# Fitting a nanobody to a helical patch on an SprT domain-containing protein

The target is an SprT domain-containing protein, or possibly one domain of it, from a Flavobacteriales bacterium.

Target sequence: MNEIEFSAHFTQYLPEKALPVVFNWIDGERLHIRISKPRTSKLGDFRVKSRRSIPAISVNGNLNQYSFLVTLTHEIAHFKDFKLRGTLVQAHGDSWKSIYSSLLDELIQTDSFPHDILPALRRHIDSPKAASCSDPKLLESLRSYDDDPPVLLKHLSDGDHFAISNGQIFVRGELRRTRYKCREVASQRFFLVHGSAEVFPVPHNKS

The binder is a nanobody (VHH) of 113 residues.

Starting sequence: DVQLVESGGGLVQPGGSLRLSCAASESIASIPLLAWYRQGPGEQRELVAVILRSGRTLYADSVKGRFTISRDNAKNMVYLLMSNLRPEDTAVYYCNRGPDSPWGQGTQVTVSS

The predicted pose of the binder on its target:
């Protein structure tokens, strides 16, 4: 894949400033990169079927451009580690962590991320997790760029009405450590709901 | 959505020049990528040139140094200036936002002595 084809294919998934940087990481390499339909169990994947086959990366196509960039960088780090160390290496060992951190730092230096992501991203670089989904502060920062970012219970105010995924409606009450005391409207019973729970704000009659 | 209408094609001798135009129905300022493609007789459509929102340009090897893509966000226009044309440049040329977007009618360029 040459640079014009790479740019035309990936411009809808990556920040523009990242296009030449990512292309330079893989230019001339035998590597397949595929855009995947949404998966809930993983955001990306690196696979090598055999020593003679071309390695393959997949990344979910429904990710915002910054989540896509971090996920793709994670999988490219696996590819580079595979090339350096051979086929059967520890998935997230020190070699992989060093490569991944270096690639992310290059993206920071080329201004490929918005400034509000940088604190969580720099902390992530110092102690990389196995995936971005296992670093909750980085995940929260990246997901703020989704078209429909999740609303968390902690983002509401006391007295706000909200629904959870099953349609039950609650009123947010006082915080108790990491959970809010919430009253279910239908039953009038109280439940402790974690502040990081995804919720759906519900308008209610003010009168 | 944004409609893209190609024009400016024609018959030209080898070594000649042509400027293709692509008129957009709406603002192109926020569009991440605009491109020219071409399809020769019995061939698959191929990417010729791209221009990014920043103004950065990229070209297929077959046209580097001969073709220039440009955009005018104020006029909602994309251009392809083709110089030193060759018979192998004969094709229907298309302006598009990427391979998954609807294709227009295109504009025919014929390079023949």
């Amino acid at each position: 894949m040459n640079e014009i084809e790479f740019s035309a294919h990936f411009t809808q998934y990556l920040p523009e400033k990242a296009l030449p940087v990512v292309f330079n990481w893989i230019d001339g390499e035998r590597l397949h990169i595929r855009i995947s339909k949404p998966r809930t169990s993983k955001l990306g994947d690196f696979r090598v079927k055999s020593r003679r086959s071309i390695p393959a990366i997949s990344v979910n196509g429904n990710l915002n451009q910054y989540s896509f960039l971090v996920t793709l960088t994670h999988e490219i780090a696996h590819f580079k580690d595979f090339k350096l160390r051979g086929t059967l290496v520890q998935a997230h060992g020190d070699s992989w962590k060093s490569i991944y951190s270096s690639l992310l730092d290059e993206l920071i230096q080329t201004d490929s991320f918005p400034h509000d992501i940088l604190p969580a991203l720099r902390r992530h670089i110092d102690s990389p997790k196995a995936a971005s989904c296992s670093d909750p502060k980085l995940l929260e920062s990246l997901r703020s760029y989704d078209d429909d970012p999740p609303v968390l219970l902690k983002h509401l105010s006391d007295g706000d009405h909200f629904a959870i995924s099953n349609g039950q409606i609650f009123v947010r009450g006082e915080l108790r450590r990491t959970r809010y005391k919430c009253r279910e409207v239908a039953s009038q019973r109280f439940f402790l709901v974690h502040g990081s729970a995804e919720v759906f704000p519900v308008p209610h009659n003010k009168s | 959505d944004v409609q893209l209408v190609e024009s400016g094609g024609g018959l030209v001798q080898p070594g000649g020049s042509l400027r293709l135009s692509c008129a957009a129905s709406e603002s192109i300022a926020s569009i991440p990528l605009l491109a020219w493609y071409r399809q020769g007789p019995g061939e698959q459509r191929e990417l010729v040139a791209v221009i990014l929102r920043s103004g950065r340009t990229l070209y297929a090897d077959s046209v580097k140094g001969r073709f220039t893509i440009s955009r005018d966000n104020a006029k909602n226009m994309v251009y392809l200036l083709m110089s030193n044309l060759r018979p192998e440049d004969t094709a229907v040329y298309y302006c598009n936002r990427g391979p998954d977007s609807p294709w227009g009618q295109g504009t025919q360029v014929t390079v023949s002595s």

The site is a helical patch, mostly near the start of the target chain. It offers nonpolar I4, A8, L19 and P20, acidic E3, E5 and E16, and polar S7, H9, T11, Q12 and Q65. Numbering runs sequentially along each chain, without an antibody scheme.

All structures and outcomes here come from computation, and none has been measured. Each step makes substitutions in the nanobody and compares the result with the parent, the best design so far.

## 1. Positions 33 and 59

What happens with L33→I in CDR1 and Y59→R in CDR2? Predicted binding is far weaker. In the parent, L33 rests against target A8 and T11, while Y59 only grazes target I4. The variant has no reliable pose. Isoleucine branches closer to the backbone and may fit differently, but the new charge at 59 could also be responsible.

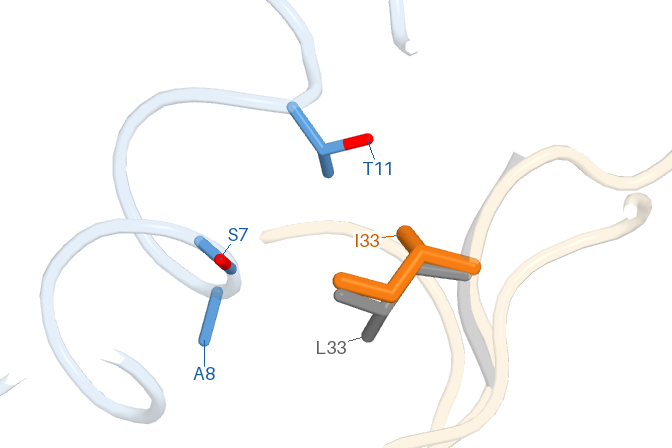
L33→I is overlaid on the parent's pose near target S7, A8 and T11, with the old side chain gray, the new one orange and target residues blue. The close-ups each come from a single predicted structure, whose polar contacts are dashed; the description keeps to bonds found in a majority of the models.

## 2. Positions 32 and 33

How do P32→N and L33→K, both in CDR1, fare? The variant underperforms badly in silico and cannot be placed with confidence. P32 only brushes target T11, though its ring restrains the loop. Lysine at 33 would bring a charge to the small methyl group of target A8, probably a poor exchange for leucine.

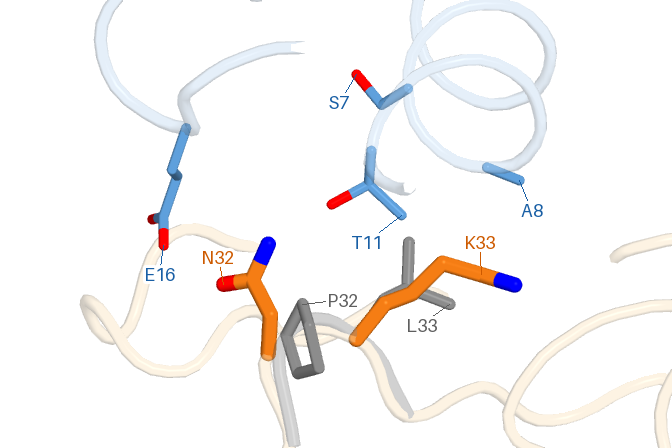
P32→N and L33→K are overlaid on the parent's pose beside target S7, A8, T11 and E16.

## 3. Positions 52 and 53

What follows from L52→N and R53→H in CDR2? Predicted affinity is much lower, and the binding geometry becomes uncertain. The parent's L52 lies against target E16, which R53 hardly reaches. Glutamate has a nonpolar stem beneath its charged tip, and leucine may cover that stem better than a short amide can.

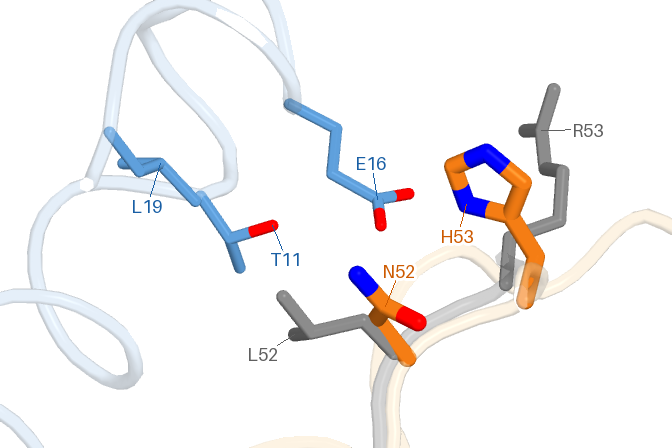
L52→N and R53→H are placed on the parent's pose with target T11, E16 and L19.

## 4. Positions 33 and 56

Where does L33→T lead when paired with R56→I in CDR2? It leads to far weaker predicted binding, with no dependable pose. Threonine offers less nonpolar surface to target A8 and T11. The parent's R56 forms a salt bridge with target E3 and leans on target P20, and isoleucine cannot supply that charge. Either loss might be enough.

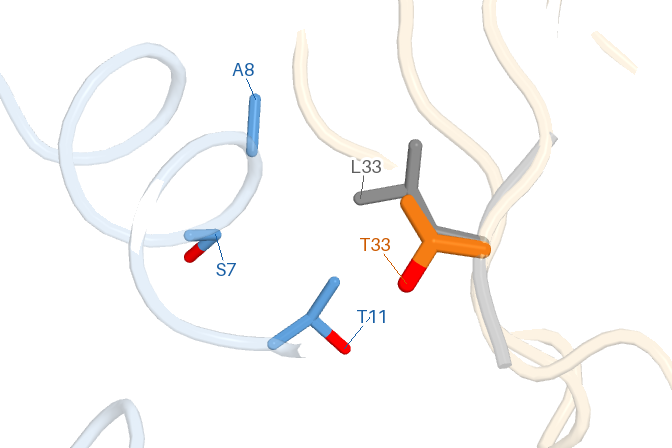
L33→T is overlaid on the parent's pose near target S7, A8 and T11.

## 5. Positions 53 and 59

What about R53→S with Y59→M? The variant underperforms in silico, plainly though not drastically. S53 makes a hydrogen bond to target E16, which arginine only skimmed, and M59 grazes target I4 as tyrosine did. The contacts do not explain the decline, and they show that an added hydrogen bond need not mean a better design.

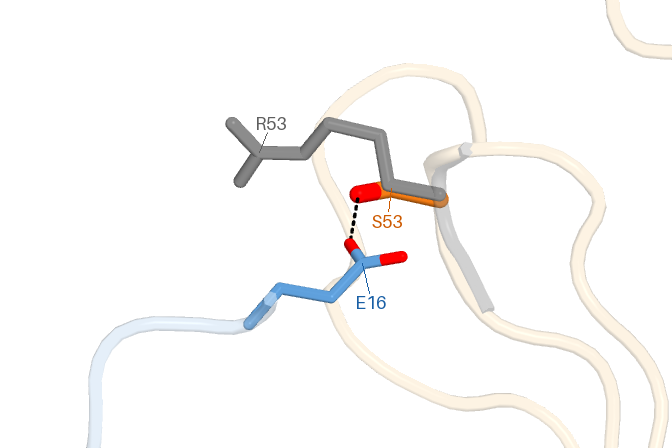
R53→S is shown beside target E16.

## 6. Positions 33 and 100

How does L33→K do alongside D100→S in CDR3? Predicted affinity is far lower, and no convincing pose emerges. D100 has only a glancing contact with target Q12, whereas L33 sits against target A8 and T11. Both variants carrying K33 have fared poorly, which casts suspicion on the lysine without isolating it.

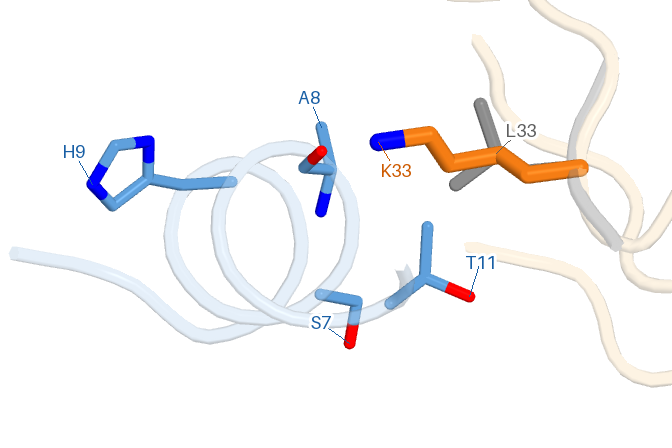
L33→K is laid onto the parent's pose among target S7, A8, H9 and T11.

## 7. Positions 52 and 53

What do L52→Y and R53→Q bring? They bring much weaker predicted binding and an unresolved interface. The parent meets target E16 closely through L52 and only faintly through R53. With both a smaller amide and a larger ring faring poorly at 52, leucine's size and shape may matter, although 53 changes in each case.

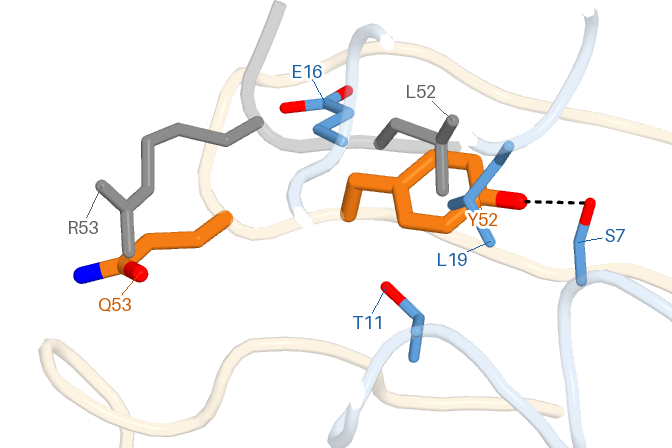
L52→Y and R53→Q appear with target S7, T11, E16 and L19.

## 8. Positions 56 and 59

What is the effect of R56→M with Y59→S? This pair underperforms by a wide margin in silico, leaving the pose in doubt. Methionine could imitate the arginine stem against target P20, but it cannot form the salt bridge to target E3. Serine also removes the ring that brushes target I4, so the lost charge is only one candidate cause.

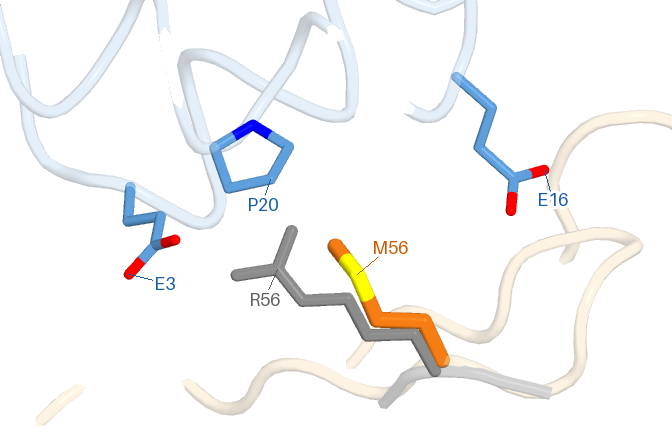
R56→M is drawn with target E3, E16 and P20.

## 9. Positions 54 and 56

How does the design respond to S54→R and R56→Y in CDR2? Its predicted affinity is much lower, and it has no trustworthy placement. The parent's S54 engages target E16 through backbone and side-chain hydrogen bonds. Arginine might seem suited to a glutamate, but its length could disturb that close arrangement. Tyrosine at 56 meanwhile gives up the charge facing target E3.

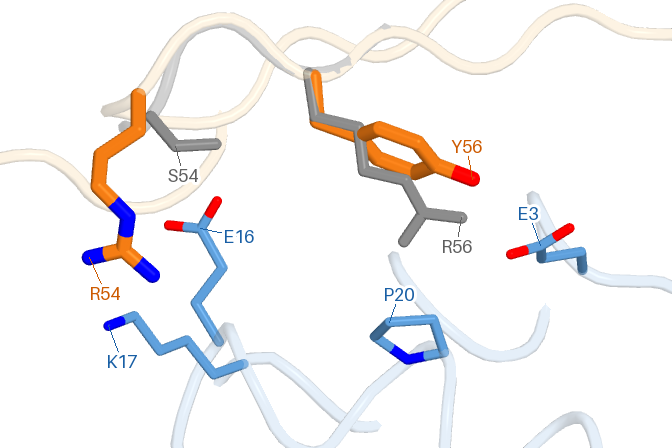
S54→R and R56→Y are overlaid on the parent's pose near target E3, E16, K17 and P20.

## 10. Positions 54 and 59

What comes of S54→Y with Y59→I? Predicted binding is far weaker, with no settled pose. Tyrosine keeps a hydroxyl but holds it much farther from the backbone, probably out of position for serine's bond to target E16. The part played by position 59, at the fringe of target I4, is unknown.

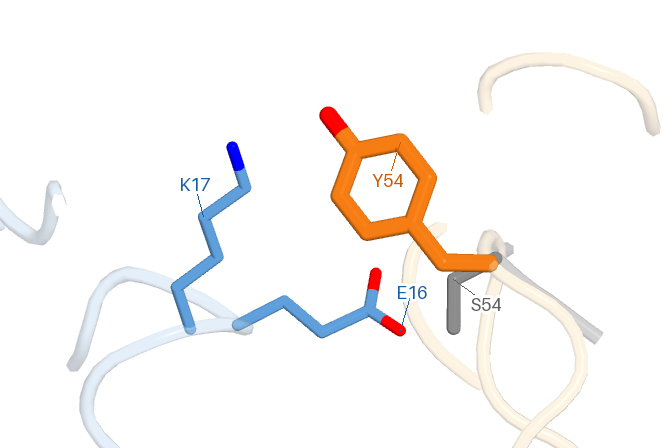
S54→Y is shown near target E16 and K17.

## 11. Positions 50 and 100

How does V50→Y in CDR2 combine with D100→S? The combination heavily underperforms in silico, and its orientation is uncertain. In the parent, V50 joins framework L47 and CDR2 L58 against target I4. An aromatic ring may crowd this nonpolar cluster, though the change at 100, near target Q12, could contribute.

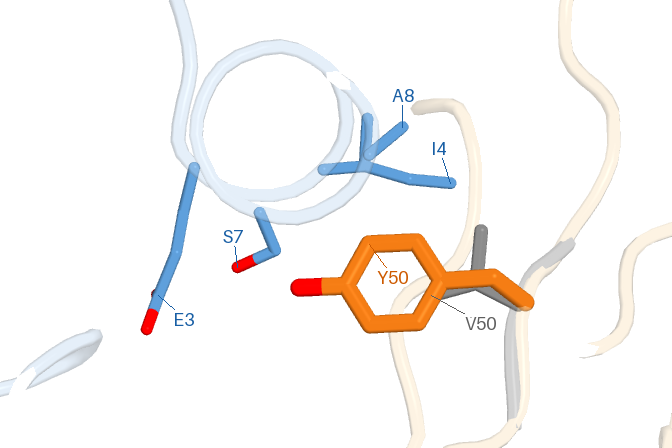
V50→Y is placed on the parent's pose beside target E3, I4, S7 and A8.

## 12. Positions 54 and 58

What happens with S54→N and L58→M? Predicted affinity is far lower, and the complex cannot be modelled reliably. Asparagine can form hydrogen bonds, but may need more room beside target E16 than serine does. Methionine stays nonpolar, yet lacks the branched shape that L58 sets against target E3 and I4. Chemical similarity does not preserve the result here.

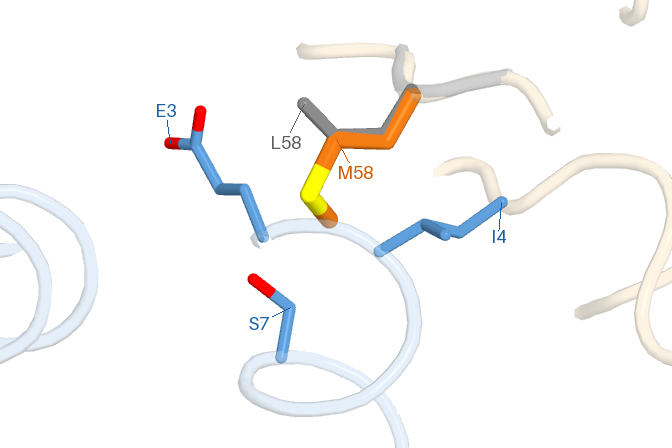
L58→M is overlaid on the parent's pose with target E3, I4 and S7.

## 13. Positions 52 and 56

What do L52→H and R56→W do? They make predicted binding much weaker and leave no credible pose. Histidine puts a polar ring where leucine meets target E16. Tryptophan could in principle stack against target P20, but like isoleucine, methionine and tyrosine, it has no positive charge for target E3.

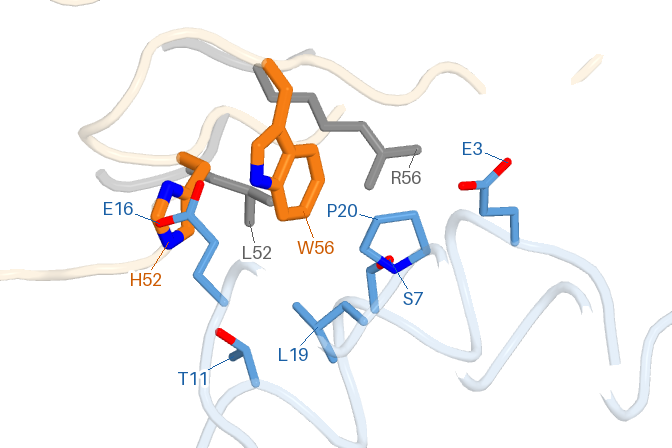
L52→H and R56→W are laid onto the parent's pose among target E3, S7, T11, E16, L19 and P20.

## 14. Positions 32 and 58

Where do P32→N and L58→S take the design? It underperforms severely in silico, without a clear binding arrangement. Serine is probably too small and polar to cover target E3 and I4 as leucine does. P32 has little contact with target T11 to lose, but an effect on the loop cannot be excluded.

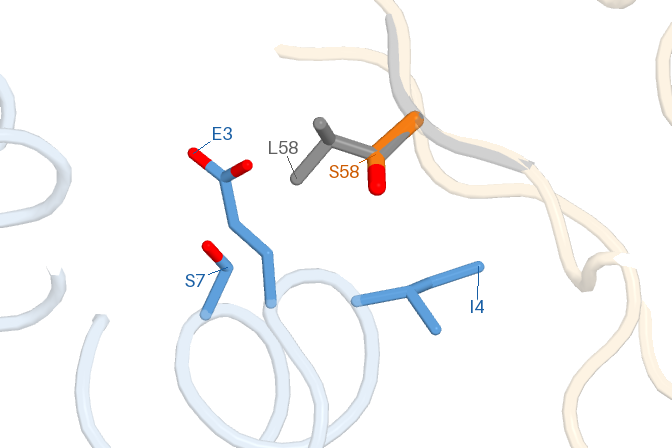
L58→S is overlaid on the parent's pose near target E3, I4 and S7.

## 15. Positions 32 and 50

What results from P32→G and V50→G? Predicted affinity is much lower, and the pose is again unreliable. Glycine at 50 removes the side chain that meets target I4, while glycine at 32 may loosen the loop near target T11. Taken with the tyrosine variant, this suggests that position 50 suits a modest nonpolar group.

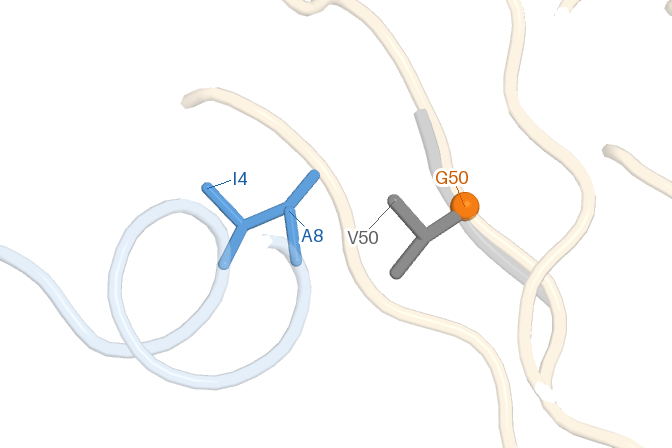
V50→G is drawn beside target I4 and A8.

## 16. Positions 53 and 100

How do R53→Q and D100→P fare together? The variant outperforms the parent in silico and takes its place, so both substitutions carry forward. Q53 makes a backbone hydrogen bond to target E16, which R53 scarcely touched. P100 gives up aspartate's faint contact with target Q12 and has no lasting partner, though it may stiffen CDR3.

Neither substitution can take sole credit, especially as S53 also gained a bond in a poorer design. Still, Q53 is evidently compatible with a good result, which points toward Y52 as the likelier problem in step 7.

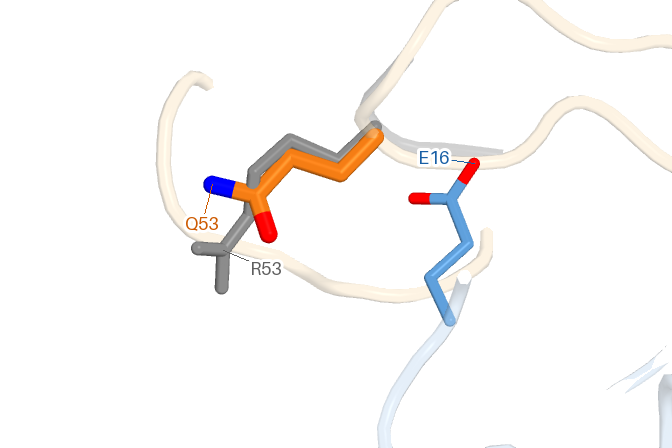
R53→Q is shown with target E16.

## 17. Positions 32 and 98

What do P32→K in CDR1 and G98→N in CDR3 do to this new parent? Predicted binding is stronger, and both are kept. G98 had no stable contact, but N98 hydrogen-bonds to the backbone of target A8, and the nanobody's unchanged P99 now settles against target Q12. K32 lightly brushes target T11, Q12 and Q65, where proline grazed only T11.

The closer CDR3 contacts offer a plausible explanation, though lysine's share cannot be separated out. Proline at 32 is evidently not required.

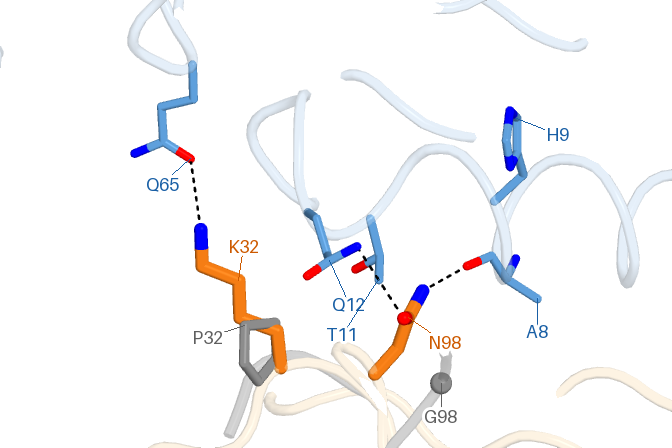
P32→K and G98→N appear with target A8, H9, T11, Q12 and Q65.

## The resulting design

The best design overall is that of step 17, carrying P32→K, R53→Q, G98→N and D100→P. Its predicted binding is far stronger than the starting nanobody's, and its interface is modelled with confidence.

Final sequence: DVQLVESGGGLVQPGGSLRLSCAASESIASIKLLAWYRQGPGEQRELVAVILQSGRTLYADSVKGRFTISRDNAKNMVYLLMSNLRPEDTAVYYCNRNPPSPWGQGTQVTVSS

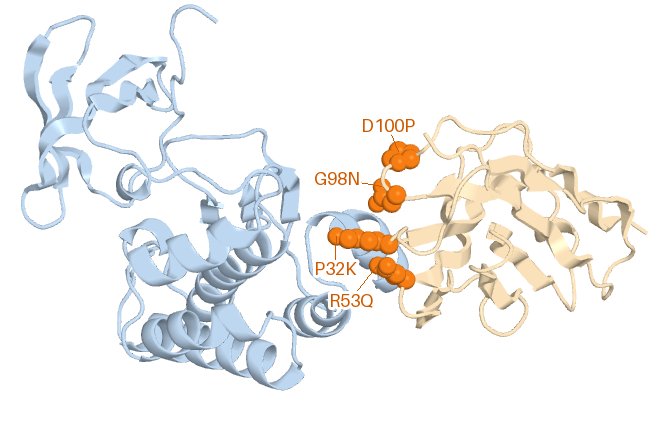
The final complex shows the target in pale blue and the nanobody in pale orange, with side chains that differ from the start as orange spheres.

## What does this target want from a binder?

The predictions favor keeping a closely fitted nonpolar core. Nanobody L47, V50 and L58 gather around target I4, with L58 also meeting target E3. L33 covers target A8 and T11, and L52 lies against target E16. These positions appear to need aliphatic side chains of particular size and shape, although L47 is never varied.

For the target's glutamates, the predictions favor a small hydrogen-bonding serine at nanobody position 54, facing E16, and a long, positive arginine at 56, which pairs with E3 and rests on P20.

The gains come from changing positions with little or no initial contact. In the final design, nanobody N98 reaches the backbone of target A8, and P99 meets target Q12. K32, Q53 and P100 accompany the gains but are not among the main final contacts.

The predictions argue against polar or reshaped side chains in the core, larger residues at 54 and loss of the charge at 56. Every variant that replaces Y59 also does worse, despite its slight contact. Because all substitutions come in pairs, each single-position preference remains an inference, but the pattern favors preserving the central contacts and building outward from their edge.